# Mutating a nanobody against a cupin barrel protein

The target is Cupin 2 conserved barrel domain protein.

Target sequence: MTDTDQLATRTERRRLDDLEETPHAHVFDGEPRTVRLELAAGEGVPAHRHPERTIVCHVLKGTLEIRLGDEEYVLEAGELLKFDGRQEIAPEARTDATALLVLAPRADD

Starting nanobody, numbered sequentially along the chain: QVQLVESGGALVQPGGSLRLSCAASGFTISKAILRWYRQAPGKEREWVAGMFAIIDEKSYEDSVKGRFTISRDDARNTVYLQMNSLKPEDTAVYYCNVAGKGDYWGQGTQVTVSS

In silico complex, binder last:
Amino acid sequence: MTDTDQLATRTERRRLDDLEETPHAHVFDGEPRTVRLELAAGEGVPAHRHPERTIVCHVLKGTLEIRLGDEEYVLEAGELLKFDGRQEIAPEARTDATALLVLAPRADD
Amino acid sequence: QVQLVESGGALVQPGGSLRLSCAASGFTISKAILRWYRQAPGKEREWVAGMFAIIDEKSYEDSVKGRFTISRDDARNTVYLQMNSLKPEDTAVYYCNVAGKGDYWGQGTQVTVSS
């Protein structure tokens, strides 16, 4: 064990099923920003952007439709999508759906 | 029922500043998507600034970056837009928008930048 291990931030553990907030629930404090998305069939989130983020969406349950600008992606449980937050993002659940979102800072510079 | 009431719009000279407020009731803003839009006469409504409150992430349209600041006061359930270095092209009706499972709009507040 090195001195850098003693400077590490506190390890966090969460159970997604214990989170109650919808459509978005906060999972961990600080970076990387991690959010649970939970939508009932037919629900969606209005179009929005995350211009400083690269986003990984991992669908855990159900079927989630994600509109990115003019393109549309249908994701089943087990699928991941990585995308640029500068475009308009509009998710909509085709079934009751749960996804994990990791919103990482863009590191392109 | 959800209500959003904008205030703070005024006539100001170029280079001036204004602070817009959007008081929300029936909806808790601390976990919502918060946005400001504007609409000049004869133009489409355009996005100006946003905040994904749950991670405290702010974003701005390029033409207002460095001049406008979105913020919130969770205790007063109010969203703000601080507008500095105002230009005539910032003249518009400014609308507050909040979103979660629903999408809600205020009635707007007029900002006029003129010498």

Every structure and binding outcome here is a computed prediction, with no affinity measurement behind it.

## F52M, E57D and K101Y

The binder mutations F52M and E57D in CDR2, with K101Y in CDR3, give a predicted loss. In the parent sequence, F52 lies against target H24 and H50, E57 forms a salt bridge with target R53, and K101 hydrogen-bonds to target T22. The variant cannot be placed reliably on the target, so its contacts offer no explanation. The parent sequence stays.

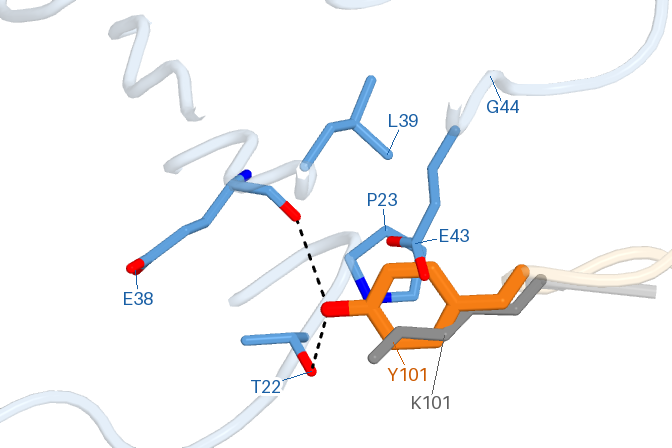
K101Y near target T22, P23, L39 and E43, with the old side chain gray, the new one orange and target residues blue. Only one of the repeated predictions is pictured each time, with dashes for its possible hydrogen bonds; only those that persist from model to model count as bonds in the text.

## K58I and D103E

Combining K58I in CDR2 with D103E in CDR3 brings a predicted gain. Residue 58 makes no lasting target contact in either form, and the longer E103 rests against target P46 as D103 did. Binder E57 even loses its salt bridge to target R53, so the contacts do not explain the gain. Both mutations carry forward.

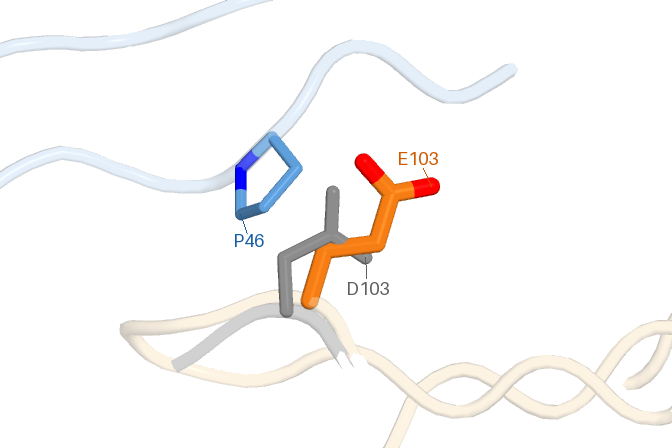
D103E beside target P46.

## F52M, G100M and K101Y

F52M, G100M and K101Y together yield a predicted gain and join the parent sequence. M52 preserves the contacts with target H24 and H50, while M100 puts a side chain against target P23, which glycine only grazed. Y101 gives up lysine's salt bridge to target E43, but keeps the T22 hydrogen bond and extends its packing to L39. Elsewhere, binder W47 meets target P51, and binder I55 gains contact with target H26 and a backbone hydrogen bond to R33.

Added nonpolar contact plausibly helps. F52M and K101Y also appeared in the earlier loss, so their company seems to matter.

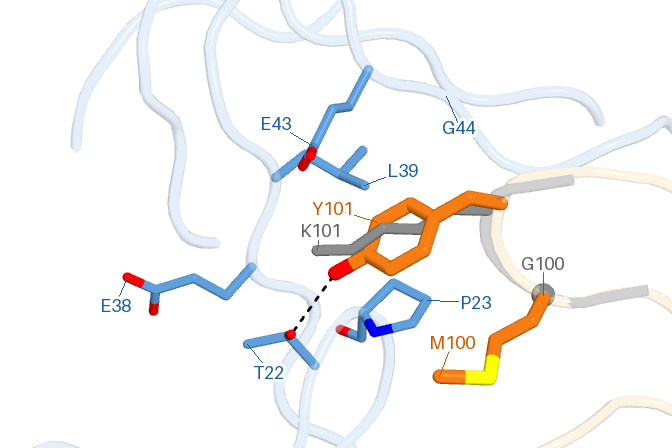
K101Y and G100M near target T22, P23, L39 and E43.

## R35K and Y101N

R35K in CDR1, paired with Y101N, causes a large predicted loss, and both are dropped. No dependable complex emerges. Lysine may not reproduce arginine's hydrogen bond to the backbone of target A47, and asparagine is probably too short to cover target P23, L39 and E43 as tyrosine does.

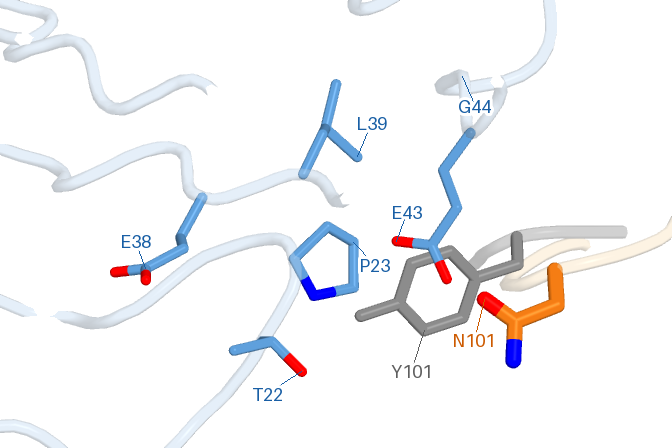
Y101N with target T22, P23, L39 and E43.

## S59P and G102F

With S59P and G102F, the prediction is a large loss, leaving the parent sequence in place. There, S59 sits against target P51 and G102 brushes target P46, but the variant's position is uncertain. Proline restricts the backbone, and replacing glycine with phenylalanine adds bulk and removes flexibility, so either could distort the binding surface.

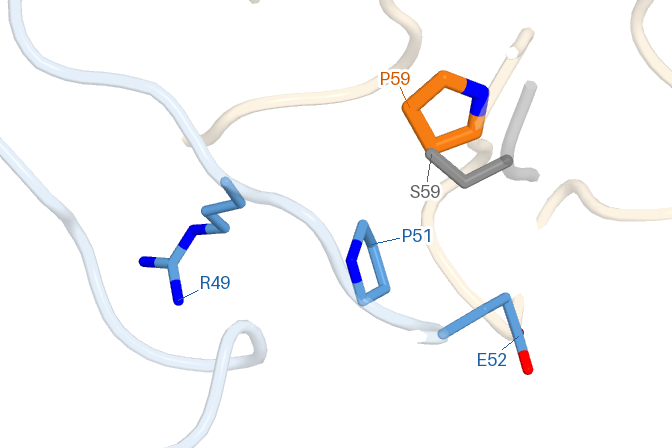
S59P near target R49, P51 and E52.

## Y101K and E103D

Y101K and E103D restore two starting residues and produce a large predicted loss. The variant has no reliable pose and is discarded. Losing the tyrosine ring's contact with target L39 could contribute, as could the shorter side chain beside target P46. Yet the starting nanobody docks with both residues, so their effect appears to depend on the surrounding sequence.

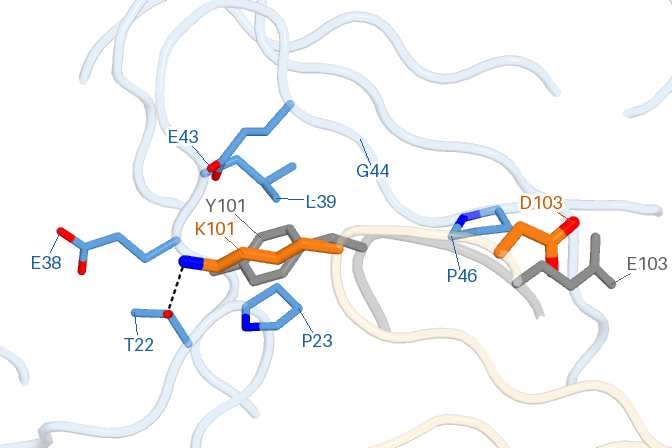
Y101K and E103D with target T22, P23, L39, E43 and P46.

## R35Q and S59Y

A predicted loss follows from R35Q and S59Y, and neither is kept. Q35 retains the hydrogen bond to the target A47 backbone and adds contact with H48. Y59 stays against target P51 and hydrogen-bonds to H50.

However, binder E57 loses its own hydrogen bond to target H50 and lies near target E31, another negative charge. Binder I54 also leaves target H26. The new contacts may therefore come at the expense of more useful ones.

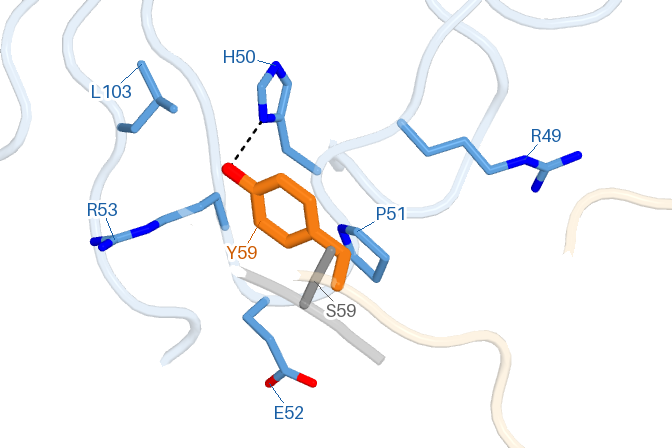
S59Y among target R49, H50, P51 and R53.

## A99N and Y101W

The CDR3 pair A99N and Y101W gives a large predicted loss and is set aside. Without a trustworthy pose, the cause can only be inferred. Asparagine brings a polar amide to where alanine meets the nonpolar ring of target P46. Tryptophan is aromatic like tyrosine, but its larger ring system may not fit between target P23 and L39.

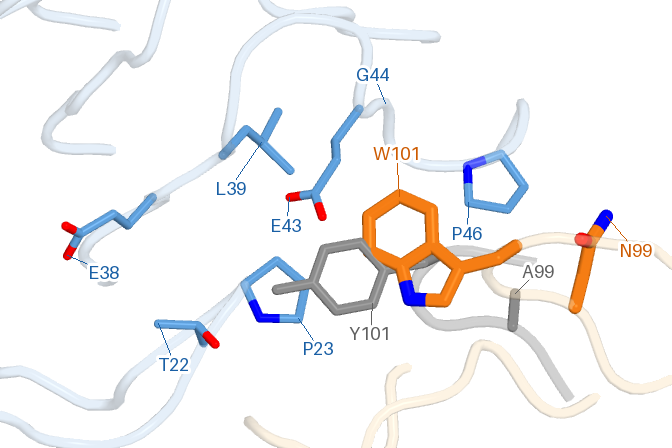
Y101W and A99N near target P23, L39, E43 and P46.

## E57R and I58L

For E57R with I58L, the result is a large predicted loss, so the parent sequence stands. The variant does not dock convincingly. E57 hydrogen-bonds to target H50 and, in the current parent sequence, again pairs with R53. Arginine would turn that attraction into repulsion, a likelier cause than the mild change at position 58, though the two are not separated.

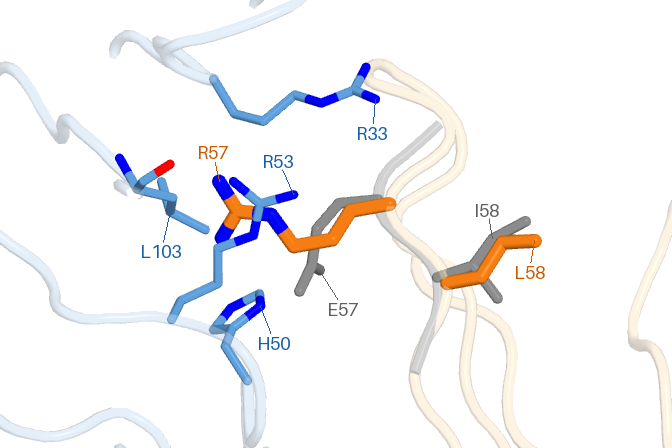
E57R and I58L laid onto the parent sequence's pose, with target R33, H50, R53 and L103.

## S59A and Y101S

Shrinking two side chains through S59A and Y101S leads to a predicted loss, and the variant is dropped. A59 still meets target P51. S101, however, loses tyrosine's hydrogen bond to target T22 and its packing against P23, L39 and E43, merely skimming G44 and P46. That vacated patch is the likeliest explanation, although binder I54 also loses contact with target H26.

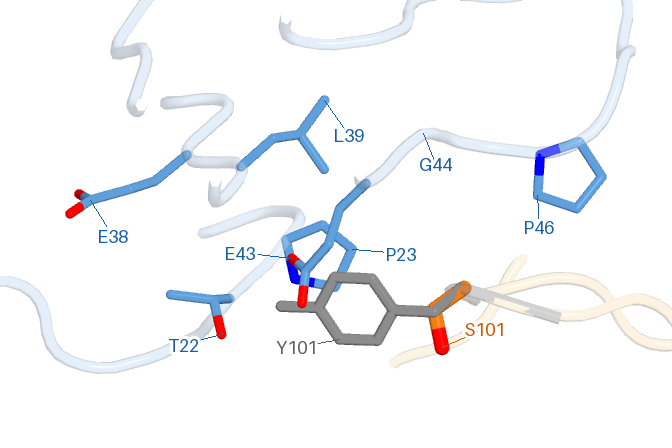
Y101S with target T22, P23, L39, E43, G44 and P46.

## M52P and M100S

M52P and M100S bring a large predicted loss and are not retained. The methionines cover target H24 and H50 from position 52, and target P23 from position 100. No clear binding mode is found for the variant, but proline may bend CDR2, and the small, polar serine would replace little of methionine's packing.

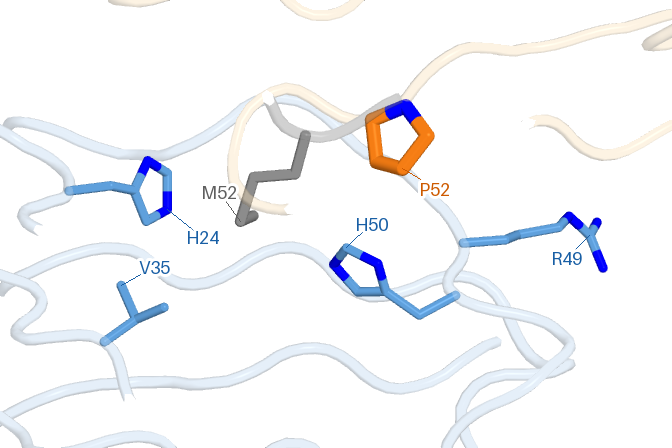
M52P near target H24, V35, R49 and H50.

## I55N, D56N and I58R

The variant carrying I55N, D56N and I58R shows a large predicted loss and goes no further. In the parent sequence, I55 nestles against H26, R33 and V35 on the target's strands, while D56 only grazes R33. The variant's placement is unresolved. Putting a polar side chain in isoleucine's packing site is a plausible cause, though the other mutations also make CDR2 more positive.

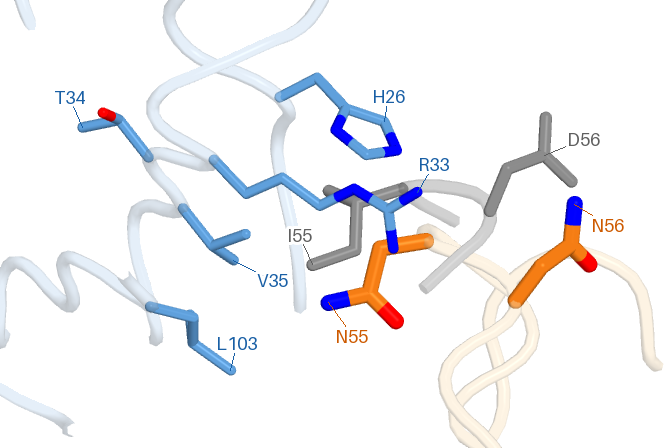
I55N and D56N beside target H26, R33, V35 and L103.

## A99I and M100N

A99I with M100N results in a large predicted loss, and the parent sequence is unchanged. I99 keeps contact with target P46 and reaches H48, but N100 only skims target P23 and H24. Binder Y101 loses its packing against target L39 and E43, and binder I55 leaves target H26. These mutations may thus cost contacts by shifting residues that are themselves unchanged.

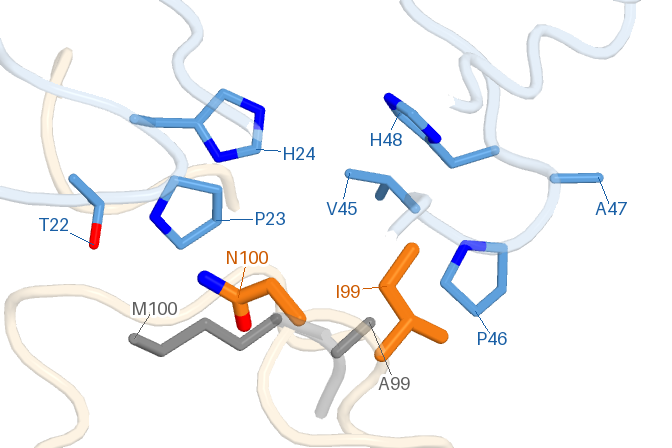
A99I and M100N with target P23, H24, P46 and H48.

## I58V and Y101Q

I58V and Y101Q give a large predicted loss and are discarded. Position 58 still has no persistent target contact. Q101 forms a hydrogen bond to target E43, but lacks tyrosine's bond to T22 and its broad packing. The new polar contact seems a poor substitute for the ring.

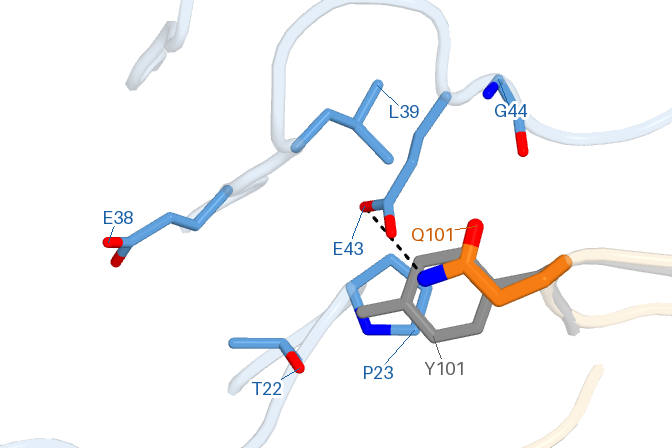
Y101Q near target T22, P23, L39 and E43.

## I55T and S59D

Introducing I55T and S59D causes a large predicted loss, so neither carries forward. The modelled complex is too uncertain to read. Threonine would offer less nonpolar surface to target V35 and its neighbors, while aspartate would place a charge against target P51, close to the acidic E52.

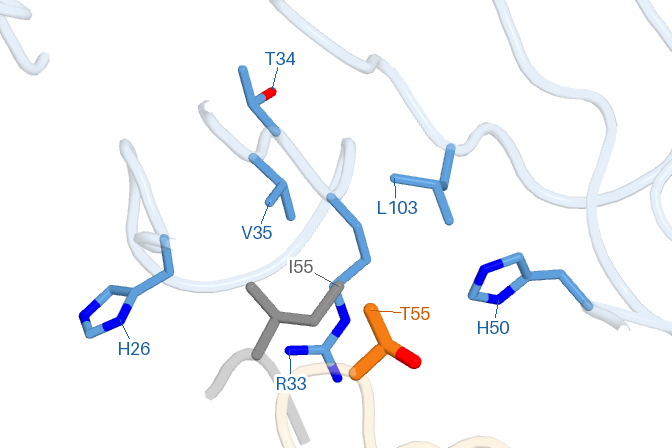
I55T with target H26, R33, V35 and L103.

## E57D and G102R

E57D and G102R deliver a predicted gain, and both are kept. The shorter D57 no longer packs against target H50, but preserves the hydrogen bond to it and the salt bridge to R53. R102, like glycine, only brushes target P46. Binder I55 now reaches target L103, which may reflect a closer fit of CDR2. Neither mutation can take sole credit, and E57D was part of a loss in another background.

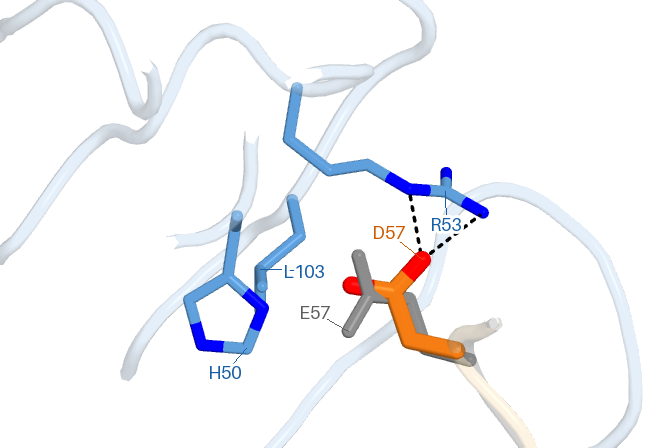
E57D beside target H50, R53 and L103.

## F52M, E57D, K58I, G100M, K101Y, G102R and D103E together

This last variant is the best overall, with a large predicted gain over the starting nanobody and a confidently modelled interface.

Final sequence: QVQLVESGGALVQPGGSLRLSCAASGFTISKAILRWYRQAPGKEREWVAGMMAIIDDISYEDSVKGRFTISRDDARNTVYLQMNSLKPEDTAVYYCNVAMYREYWGQGTQVTVSS

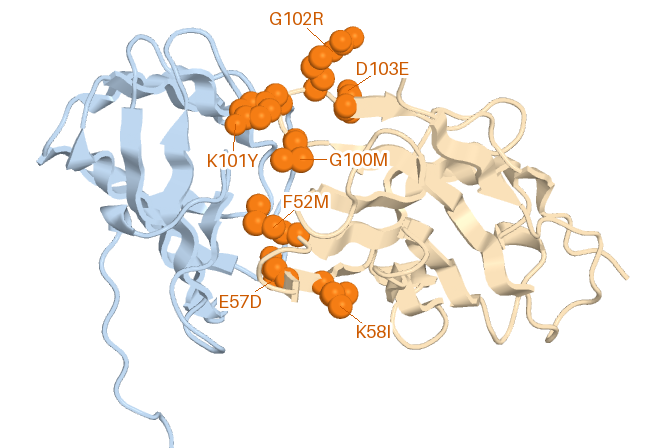
The whole final complex, with the target pale blue, the binder pale orange and side chains that differ from the start as orange spheres.

## What this target wants from a binder

Because every variant combines mutations, preferences at single positions are inferences. In CDR3, the predictions favor tyrosine at 101, hydrogen-bonded to target T22 and covering P23, L39 and E43. Every variant that replaces it fares worse, including the one with tryptophan. Alongside it, they favor nonpolar M100 against target P23, with small A99 and longer E103 against target P46.

In CDR2, the predictions favor hydrophobic side chains on the target's strands and nearby loops: M52 against H24 and H50, the never-varied I54 along H24 to H26, and I55 against R33, V35 and L103. They also favor an acid at 57 for target H50 and R53, and a small serine at 59 beside target P51.

Around these loops, the final model has binder R35 bonded to the target A47 backbone, binder I33 on target H48 and binder W47 on target P51. Binder K31 and K65 form salt bridges with target E21 and E52, respectively.

The predictions disfavor variants with proline at 52 or 59, a positive charge at 57, or short polar side chains at 55, 99, 100 or 101. They also argue against adding a contact that displaces those already holding CDR2 or Y101 in place.